# Designing a minibinder for a PPOX class F420-dependent oxidoreductase

The target is a PPOX class F420-dependent oxidoreductase from Actinomycetota, possibly a single domain of the protein. Its site spans helices, strands and loops, and mixes nonpolar side chains with acidic and basic ones.

Target sequence: MPTTPLPPEAQDMLRHANPAVMATLRPDGTPVSTATGYMWEGGRILISLDESRVRIKHLRRDPRVTLTVFDGDDWYTHLTLIGRVTEMYEDDGLRDIDRMALHITGSPYPDRVRLRISAWIEVERWHSWKVANDGPAFTEAPS

The binder has 77 residues and meets the site with two helices and nearby loops.

Starting design: MVWPAFIKIDSDDPHEQIRFFKKTLAELTARAAELAAILAAGPDGDEYEEAEEEYFQTMNSQRFVRKQLARAYAALQ

The two are predicted to dock like this:
């Protein structure tokens, strides 16, 4: 599997506000996946978590993550990033979530009260289908 | 909430496509406003997490529908 840097096409896909699923590990090693917002910035992935999420505790114990990003038009086109959270901190003034929300929604994040934790993911490995022409393609079933 | 690839109409008529996607965009915009209100209210637990997930997913669907509208308008040219 290729390591960083990602090719231009993969970085371009990450720069768009595309659907993504993040997987993390529970203490017993069980993977947990959820849809998430993200932002690609400065060669890293930004994730925002409200302070109550048990996932924060899981990431502090085991920082390994995957993020699978899909093209919004073609679910067979996707990019999987394999990496780890290398930085986590309280999002002072909601600056990071607002930057992310502006990117994704065009507006600041609606909840102005709850604390959020910013997490930055550094990519160690990646693979794709139909983004950089280096992953297997799945054939969509005929309708 | 539905993935963008499932938002479609079985018609090659650009006028029917525009009508459908404009209506769909209006519905998604209304849903996004509802979800923003839920998030601003700050409910506990799963309701908050589910609303946040759907909020971002609704935005993904809006972007897709805007692309479909642009394609349909271009087909009128």
């Amino acid at each position: 599997m290729p390591t960083t840097p990602l090719p231009p096409e993969a970085q371009d896909m990450l720069r768009h506000a595309n659907p993504a699923v993040m997987a993390t590990l529970r203490p017993d090693g069980t993977p947990v996946s959820t849809a998430t917002g993200y932002m690609w910035e400065g060669g890293r992935i930004l994730i925002s978590l409200d302070e109550s999420r048990v996932r924060i505790k899981h990431l502090r114990r085991d920082p390994r993550v995957t993020l699978t990003v899909f093209d919004g038009d073609d679910w067979y086109t996707h990019l999987t990033l394999i990496g780890r959270v290398t930085e986590m901190y309280e999002d002072d003034g909601l600056r990071d979530i607002d930057r992310m929300a502006l990117h994704i929604t065009g507006s600041p994040y609606p909840d102005r009260v709850r604390l959020r934790i910013s997490a930055w993911i550094e990519v160690e490995r990646w693979h794709s289908w139909k983004v950089a022409n280096d992953g297997p393609a799945f054939t969509e079933a005929p309708s | 909430m539905v993935w963008p690839a499932f938002i479609k109409i079985d018609s090659d008529d650009p006028h029917e496509q525009i009508r459908f996607f404009k209506k769909t965009l209006a519905e998604l915009t209304a849903r996004a406003a509802e979800l923003a209100a839920i998030l601003a209210a700050g409910p506990d637990g799963d309701e908050y997490e589910e609303a946040e997930e759907e909020y971002f997913q609704t935005m993904n669907s809006q972007r897709f529908v805007r692309k479909q509208l642009a394609r349909a308008y271009a087909a009128l040219q």

All structures and binding effects here are computed estimates that only experiments could confirm. Each variant is made from the best design so far and ranked against it. Edits always refer to binder residues.

## The helices at the interface

Problem: How does Glu52→His + Phe56→Ile, both in helix 2, compare with the start?

Solution: It ranks far lower. In the start, Glu52 forms a salt bridge with target Arg116 and a hydrogen bond with target Tyr109, while Phe56 rests against the target's Ile104, Thr105 and Tyr109. The variant cannot be placed reliably, so its contacts are unknown. Losing the negative charge, the large ring or both could be responsible.

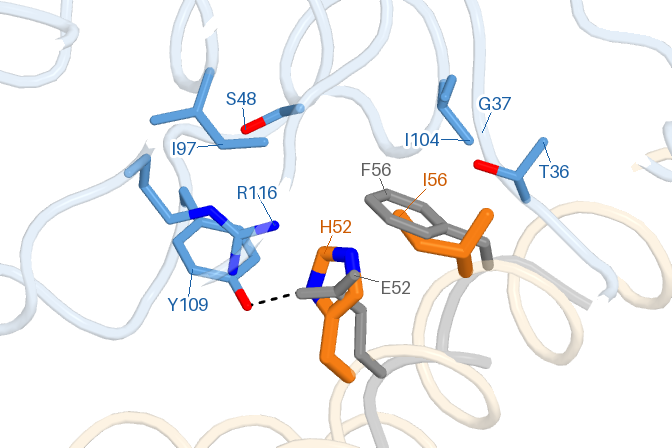
Glu52→His + Phe56→Ile near target Ile104, Tyr109 and Arg116, with old side chains gray, new ones orange and target residues blue. Here and below, any dashes link polar atoms that lie close in one sampled model; the text follows the consensus of the predictions, so the two can differ.

Problem: What does Glu53→Asp + Phe64→Leu do in helix 2?

Solution: The rank stays about the same, and neither edit is kept. The shorter acid retains the hydrogen bond to target Thr34 and adds a salt bridge to target Arg53. Leu64 touches target Gly72, whereas phenylalanine touched target Asp73. Binder Glu52 loses its hydrogen bond to target Tyr109, so gains and losses may cancel.

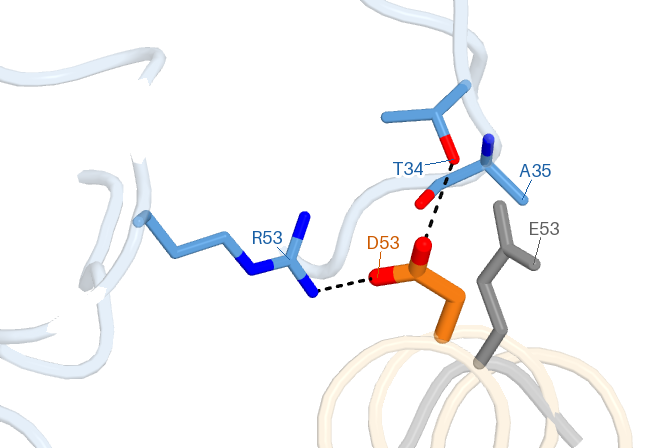
Glu53→Asp with target Thr34, Ala35 and Arg53.

Problem: How does Ala40→Trp + Glu53→Phe, an aromatic ring on each helix, fare?

Solution: This variant ranks lower. Trp40 reaches the target's Pro110 and Arg112, on a loop that alanine only grazed. Phe53 still lies against target Ala35 but cannot hydrogen-bond to target Thr34. That lost bond is a plausible cost, though the two edits are not separated.

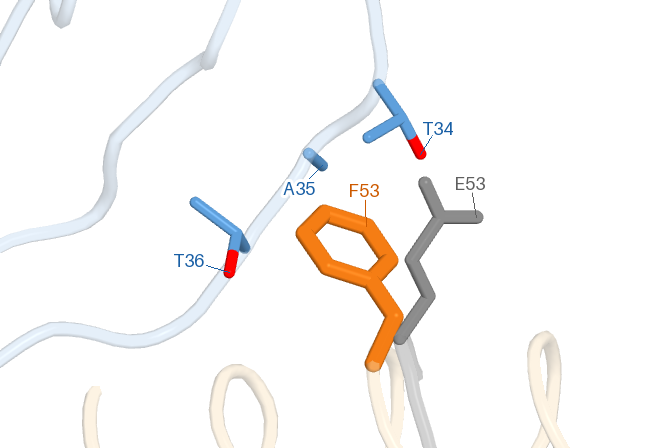
Glu53→Phe beside target Thr34, Ala35 and Thr36.

Problem: What follows from Arg63→Ile in helix 2?

Solution: The design ranks lower. Arginine donates hydrogen bonds to the target backbone at Ala17 and Ile104, while isoleucine can only lean on the target's Ala17, Asn18 and Pro19. The binder also shifts, drawing its Leu39 off target Tyr109 and Pro110. Either the lost bonds or the shift may explain the drop in this background.

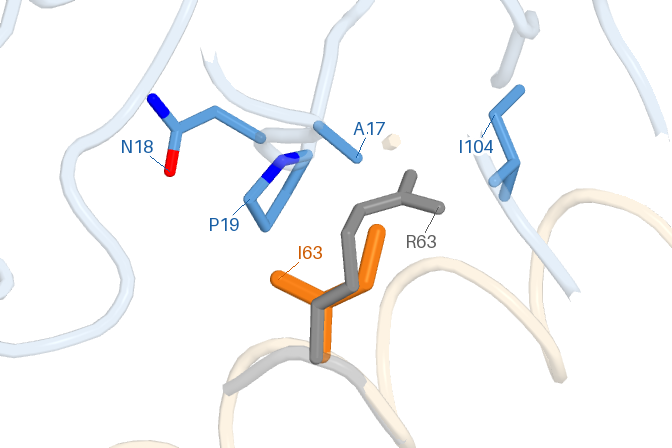
Arg63→Ile near target Ala17, Asn18, Pro19 and Ile104, with the old binder overlaid on the new pose.

## Around the target's Asp73 and Pro19

Problem: Where does Phe64→His, exchanging one ring for another in helix 2, rank?

Solution: It ranks far higher and becomes the best design so far. Both rings touch target Asp73, but histidine also hydrogen-bonds to it, and a polar ring probably suits a carboxylate better. The binder's N-terminal loop gains contacts too: Trp3 meets target Phe70, and Ala5 forms a backbone-to-backbone hydrogen bond with target Gly72.

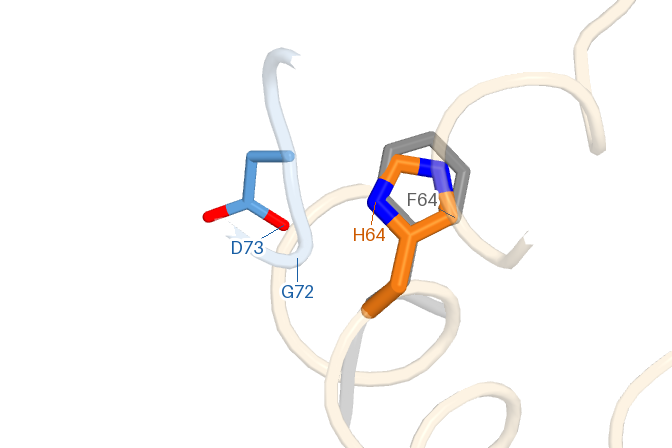
Phe64→His with target Gly72 and Asp73.

Problem: With His64 in place, what is the effect of Gln57→Met + Met59→Gly in helix 2?

Solution: The pair ranks higher, and both edits are carried forward. Position 57 moves from target Ala35 to target Pro19, whose nonpolar ring suits methionine. Gly59 gives up most of the contact with target Thr105, while binder Phe56 gains target Ala101. Better nonpolar packing may be the reason, but neither edit can be credited alone.

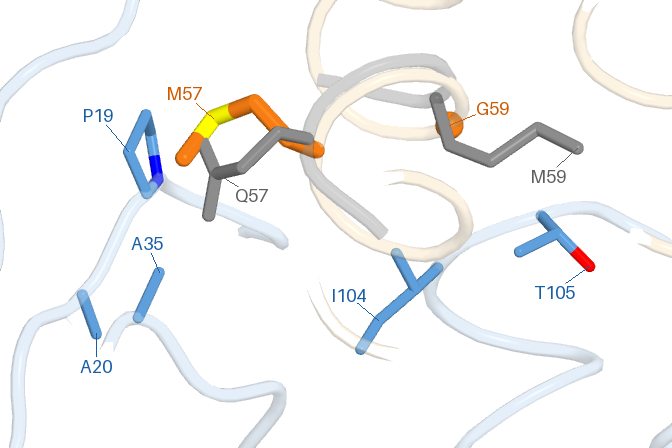
Gln57→Met + Met59→Gly among target Pro19, Ala35, Ile104 and Thr105.

## The target loops bearing Pro110 and Trp75

Problem: How does Ala36→Tyr + Tyr48→Glu, in helices 1 and 2, compare?

Solution: It ranks about level and is set aside. Tyr36 touches target Pro110, as alanine did. Glu48 preserves tyrosine's hydrogen bond to target Tyr109 and adds a salt bridge to target Arg116, but it brings negative charge close to the target's Asp50 and Asp111. Attraction and repulsion may offset each other.

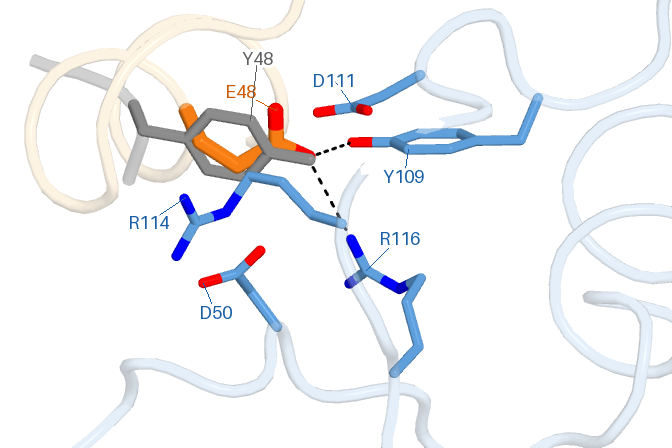
Tyr48→Glu amid target Asp50, Tyr109, Asp111, Arg114 and Arg116.

Problem: What comes of Ala5→Tyr + Ala36→Phe, in the N-terminal loop and helix 1?

Solution: The rank hardly moves, so both alanines stay. Tyr5 makes the same backbone bond to target Gly72 and still touches target Asp74 and Trp75. Phe36 remains on target Pro110. The larger side chains find no new partners, which may be why their bulk adds little.

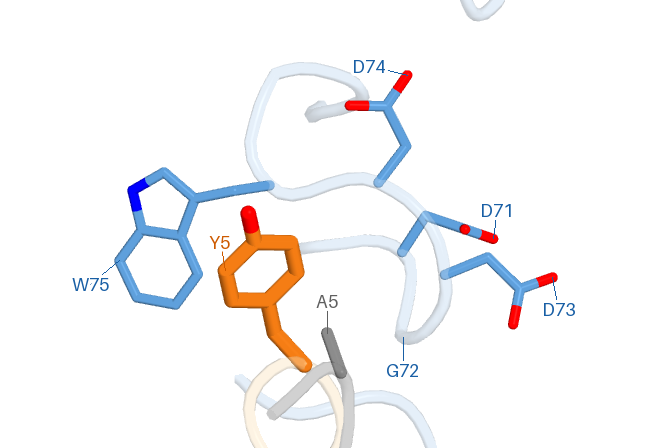
Ala5→Tyr alongside target Gly72, Asp74 and Trp75.

Problem: What happens when Tyr48→Lys puts a positive charge early in helix 2?

Solution: The variant ranks about the same and is not kept. Lysine forms a salt bridge with target Asp111 but gives up tyrosine's contacts with the target's Asp50, Tyr109 and Arg114. This patch carries both charges, which may let it accommodate quite different polar side chains.

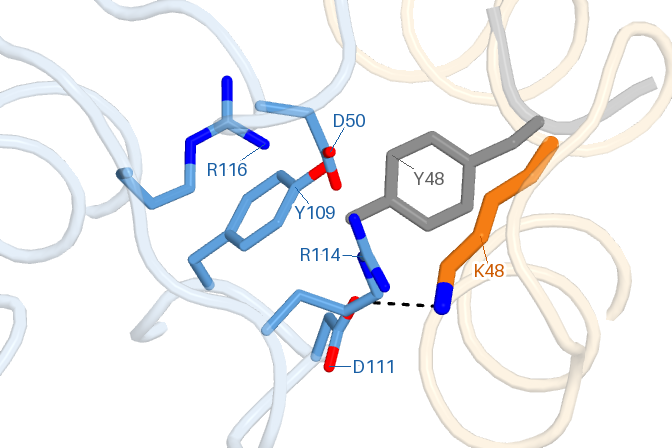
Tyr48→Lys with target Asp50, Tyr109, Asp111 and Arg114.

Problem: How does the design respond to Leu39→Asp + Ala40→Glu in helix 1?

Solution: It ranks far lower. Leu39 covers the target's Tyr109 and Pro110, whereas Asp39 touches target Arg114 instead, and Glu40 finds no lasting partner. The backbone bonds from binder Gly42 and Pro43 to target Arg114 also disappear. Acids probably suit this spot poorly, given its nonpolar rings and the nearby target Asp111, though each edit's share is unknown.

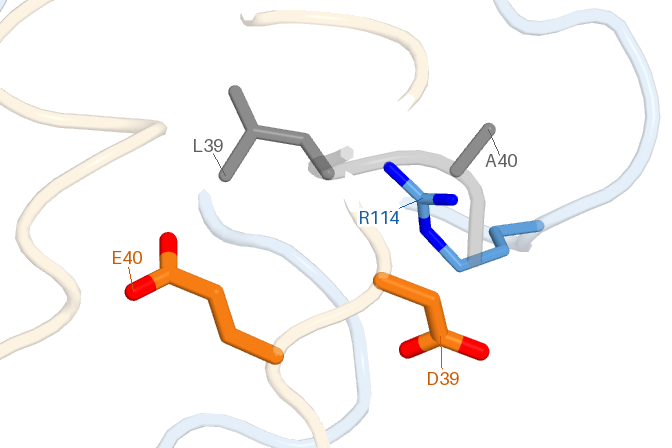
Leu39→Asp + Ala40→Glu near target Arg114, with the old binder overlaid on the new pose.

Problem: What does Gly42→Gln do in the loop between the helices?

Solution: It leaves the rank essentially unchanged, and glycine stays. Glutamine touches target Asp111 and Val113 in place of glycine's backbone hydrogen bond to target Arg114. The exchange appears roughly even.

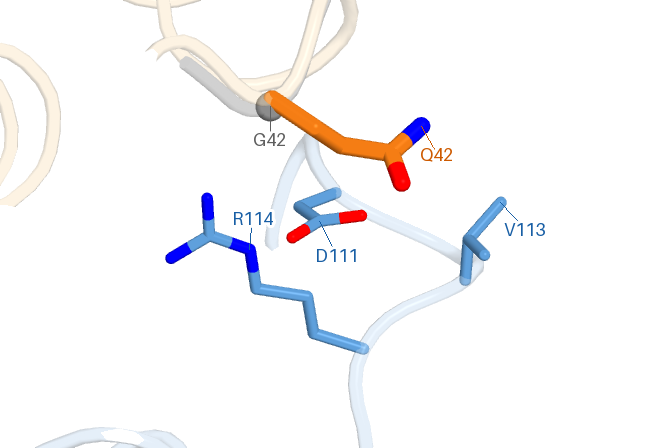
Gly42→Gln beside target Asp111, Val113 and Arg114.

## Along helix 2 and the N-terminal loop

Problem: Where does Phe6→Glu + Arg63→Ile, in the N-terminal loop and helix 2, rank?

Solution: It ranks higher and becomes the best design so far. Glu6 lies against target Trp75, as phenylalanine did, and position 63 trades target Ala17 for nonpolar contact with target Ile104. Arg63→Ile alone ranked lower earlier, but by now arginine no longer makes its hydrogen bonds to the target backbone, so replacing it may cost less. The gain could also come from Glu6.

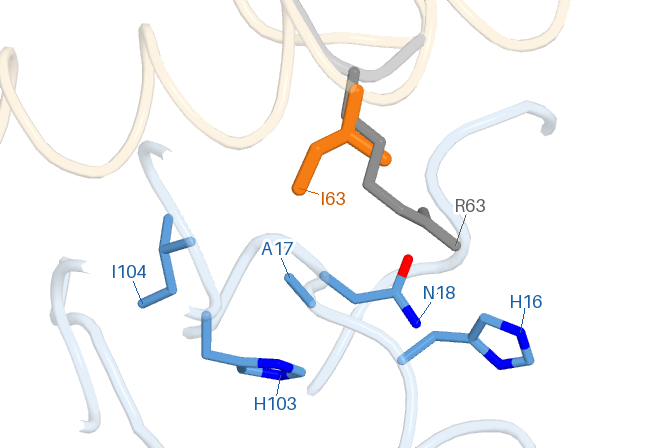
Arg63→Ile with target Ala17, Asn18, His103 and Ile104.

Problem: What is the result of Glu49→Gln + Arg71→Tyr, which removes two charges from helix 2?

Solution: The ranking is similar, and both edits are dropped. Gln49 still touches target Arg53 but without a salt bridge, and Tyr71 loses arginine's bridge to target Asp73. These ion pairs seem to contribute little, as is common when water competes for the charges.

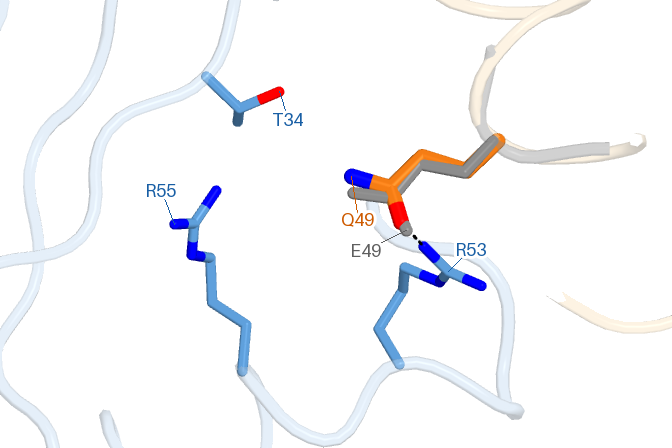
Glu49→Gln near target Thr34, Arg53 and Arg55.

Problem: How does Asn60→Leu, midway along helix 2, fare?

Solution: It ranks about level, so asparagine remains. Leucine keeps the contacts with target Asn18 and Pro19 and adds target Ala17 and Ile104. Meanwhile binder Phe56 loses the target's Gly37 and Met100, and binder Tyr55 loses a hydrogen bond to target Thr105. Leucine may gain its packing at its neighbors' expense.

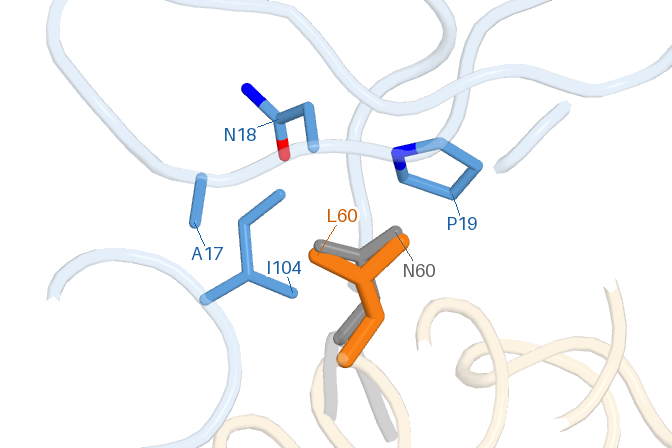
Asn60→Leu among target Ala17, Asn18, Pro19 and Ile104.

Problem: What about the combination Asn60→Leu + Arg71→Lys?

Solution: Again the rank barely changes, and nothing is carried forward. Leu60 makes the same trade as before. Lys71 is still positive but does not sustain the salt bridge to target Asp73, a further sign that this bridge is dispensable.

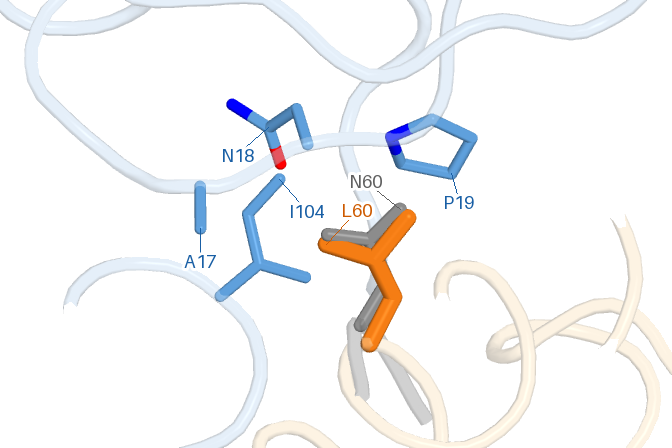
Asn60→Leu in the paired variant, with target Ala17, Asn18, Pro19 and Ile104.

Problem: How does Pro4→Ser + Phe56→Ala, in the N-terminal loop and helix 2, compare?

Solution: This pair ranks far lower. Phe56 fills a largely nonpolar pocket lined by the target's Gly37, Ile97, Met100, Ala101, Ile104, Thr105 and Tyr109, which alanine scarcely reaches. Ser4 swaps proline's packing against target Pro19 and Gly72 for a hydrogen bond to that glycine's backbone. The emptied pocket is the likelier cause, since the other variant lacking Phe56 also fell sharply, but neither isolates it.

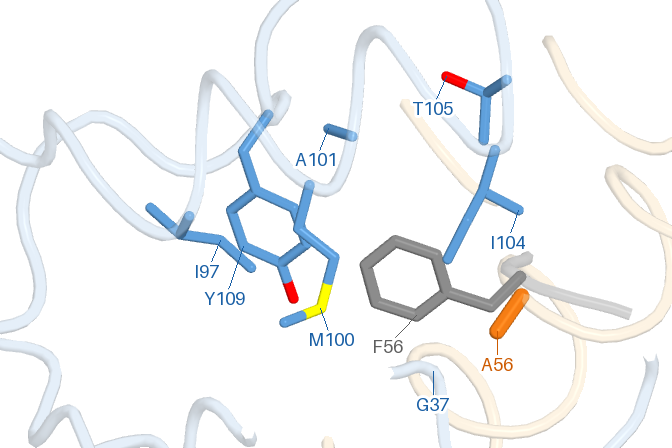
Phe56→Ala with target Gly37, Ile97, Met100, Ala101, Ile104, Thr105 and Tyr109.

Problem: What does Tyr55→Val do at the adjacent helix position?

Solution: The design ranks about the same, and tyrosine is retained. Tyr55 hydrogen-bonds to target Thr105 and lies against target Tyr109 and Pro110, while valine merely brushes the threonine. The contacts do not explain why this loss is tolerated.

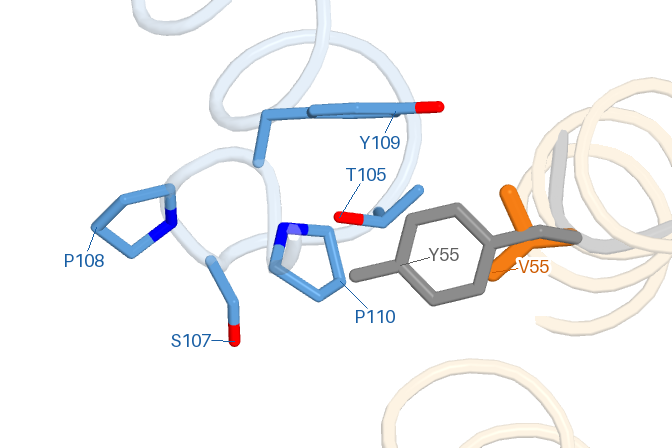
Tyr55→Val beside target Thr105, Tyr109 and Pro110.

Problem: Where does Ala5→Tyr + Ala40→Lys, in the N-terminal loop and helix 1, rank?

Solution: It is roughly tied with the best design so far and is not adopted. Tyr5 repeats alanine's backbone bond to target Gly72 and its contact with target Trp75. Lys40 reaches target Pro110, which alanine only skimmed, while binder Glu6 loses touch with target Trp75. These small changes may balance.

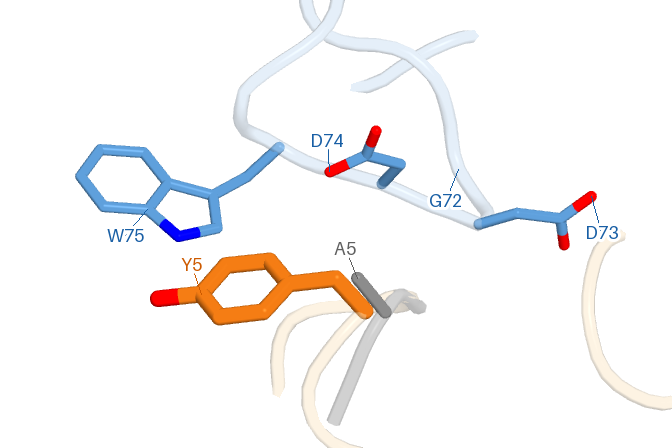
Ala5→Tyr with target Gly72, Asp73, Asp74 and Trp75.

## The whole interface

The best design overall carries Phe6→Glu + Gln57→Met + Met59→Gly + Arg63→Ile + Phe64→His. It ranks far higher than the start, and its interface is predicted with confidence.

Final design: MVWPAEIKIDSDDPHEQIRFFKKTLAELTARAAELAAILAAGPDGDEYEEAEEEYFMTGNSQIHVRKQLARAYAALQ

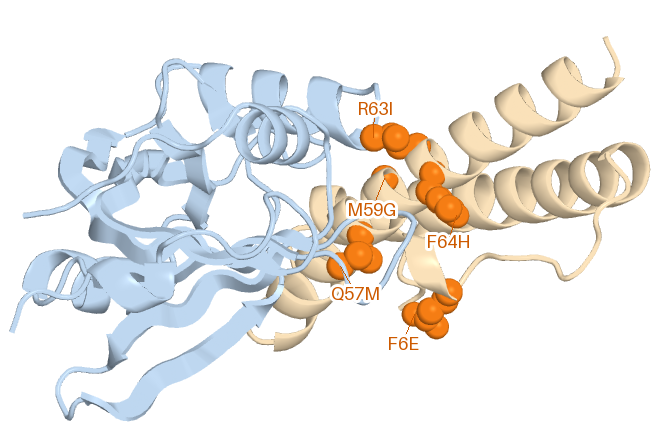
The final complex, with the target pale blue, the binder pale orange and side chains that differ from the start as orange spheres.

The predictions favor a nonpolar core flanked by well-placed hydrogen bonds. The clearest single-edit evidence supports histidine at binder position 64, bonding to target Asp73. Paired edits point to a large aromatic at 56 for the pocket beside target Ile104, a nonpolar side chain at 39 against target Tyr109 and Pro110, an acid at 52 facing target Arg116, and a hydrogen-bonding acid at 53 for target Thr34. Binder Met57 with Gly59 is favored as a pair, as is Glu6 with Ile63, although Ile63 alone ranks lower in the starting design.

Binder positions 5, 36, 42, 48, 49, 55, 60 and 71 tolerate the replacements tried, with no clear predicted benefit. The predictions argue against shrinking the side chain at 56, placing acids at both 39 and 40, or putting aromatic rings at both 40 and 53.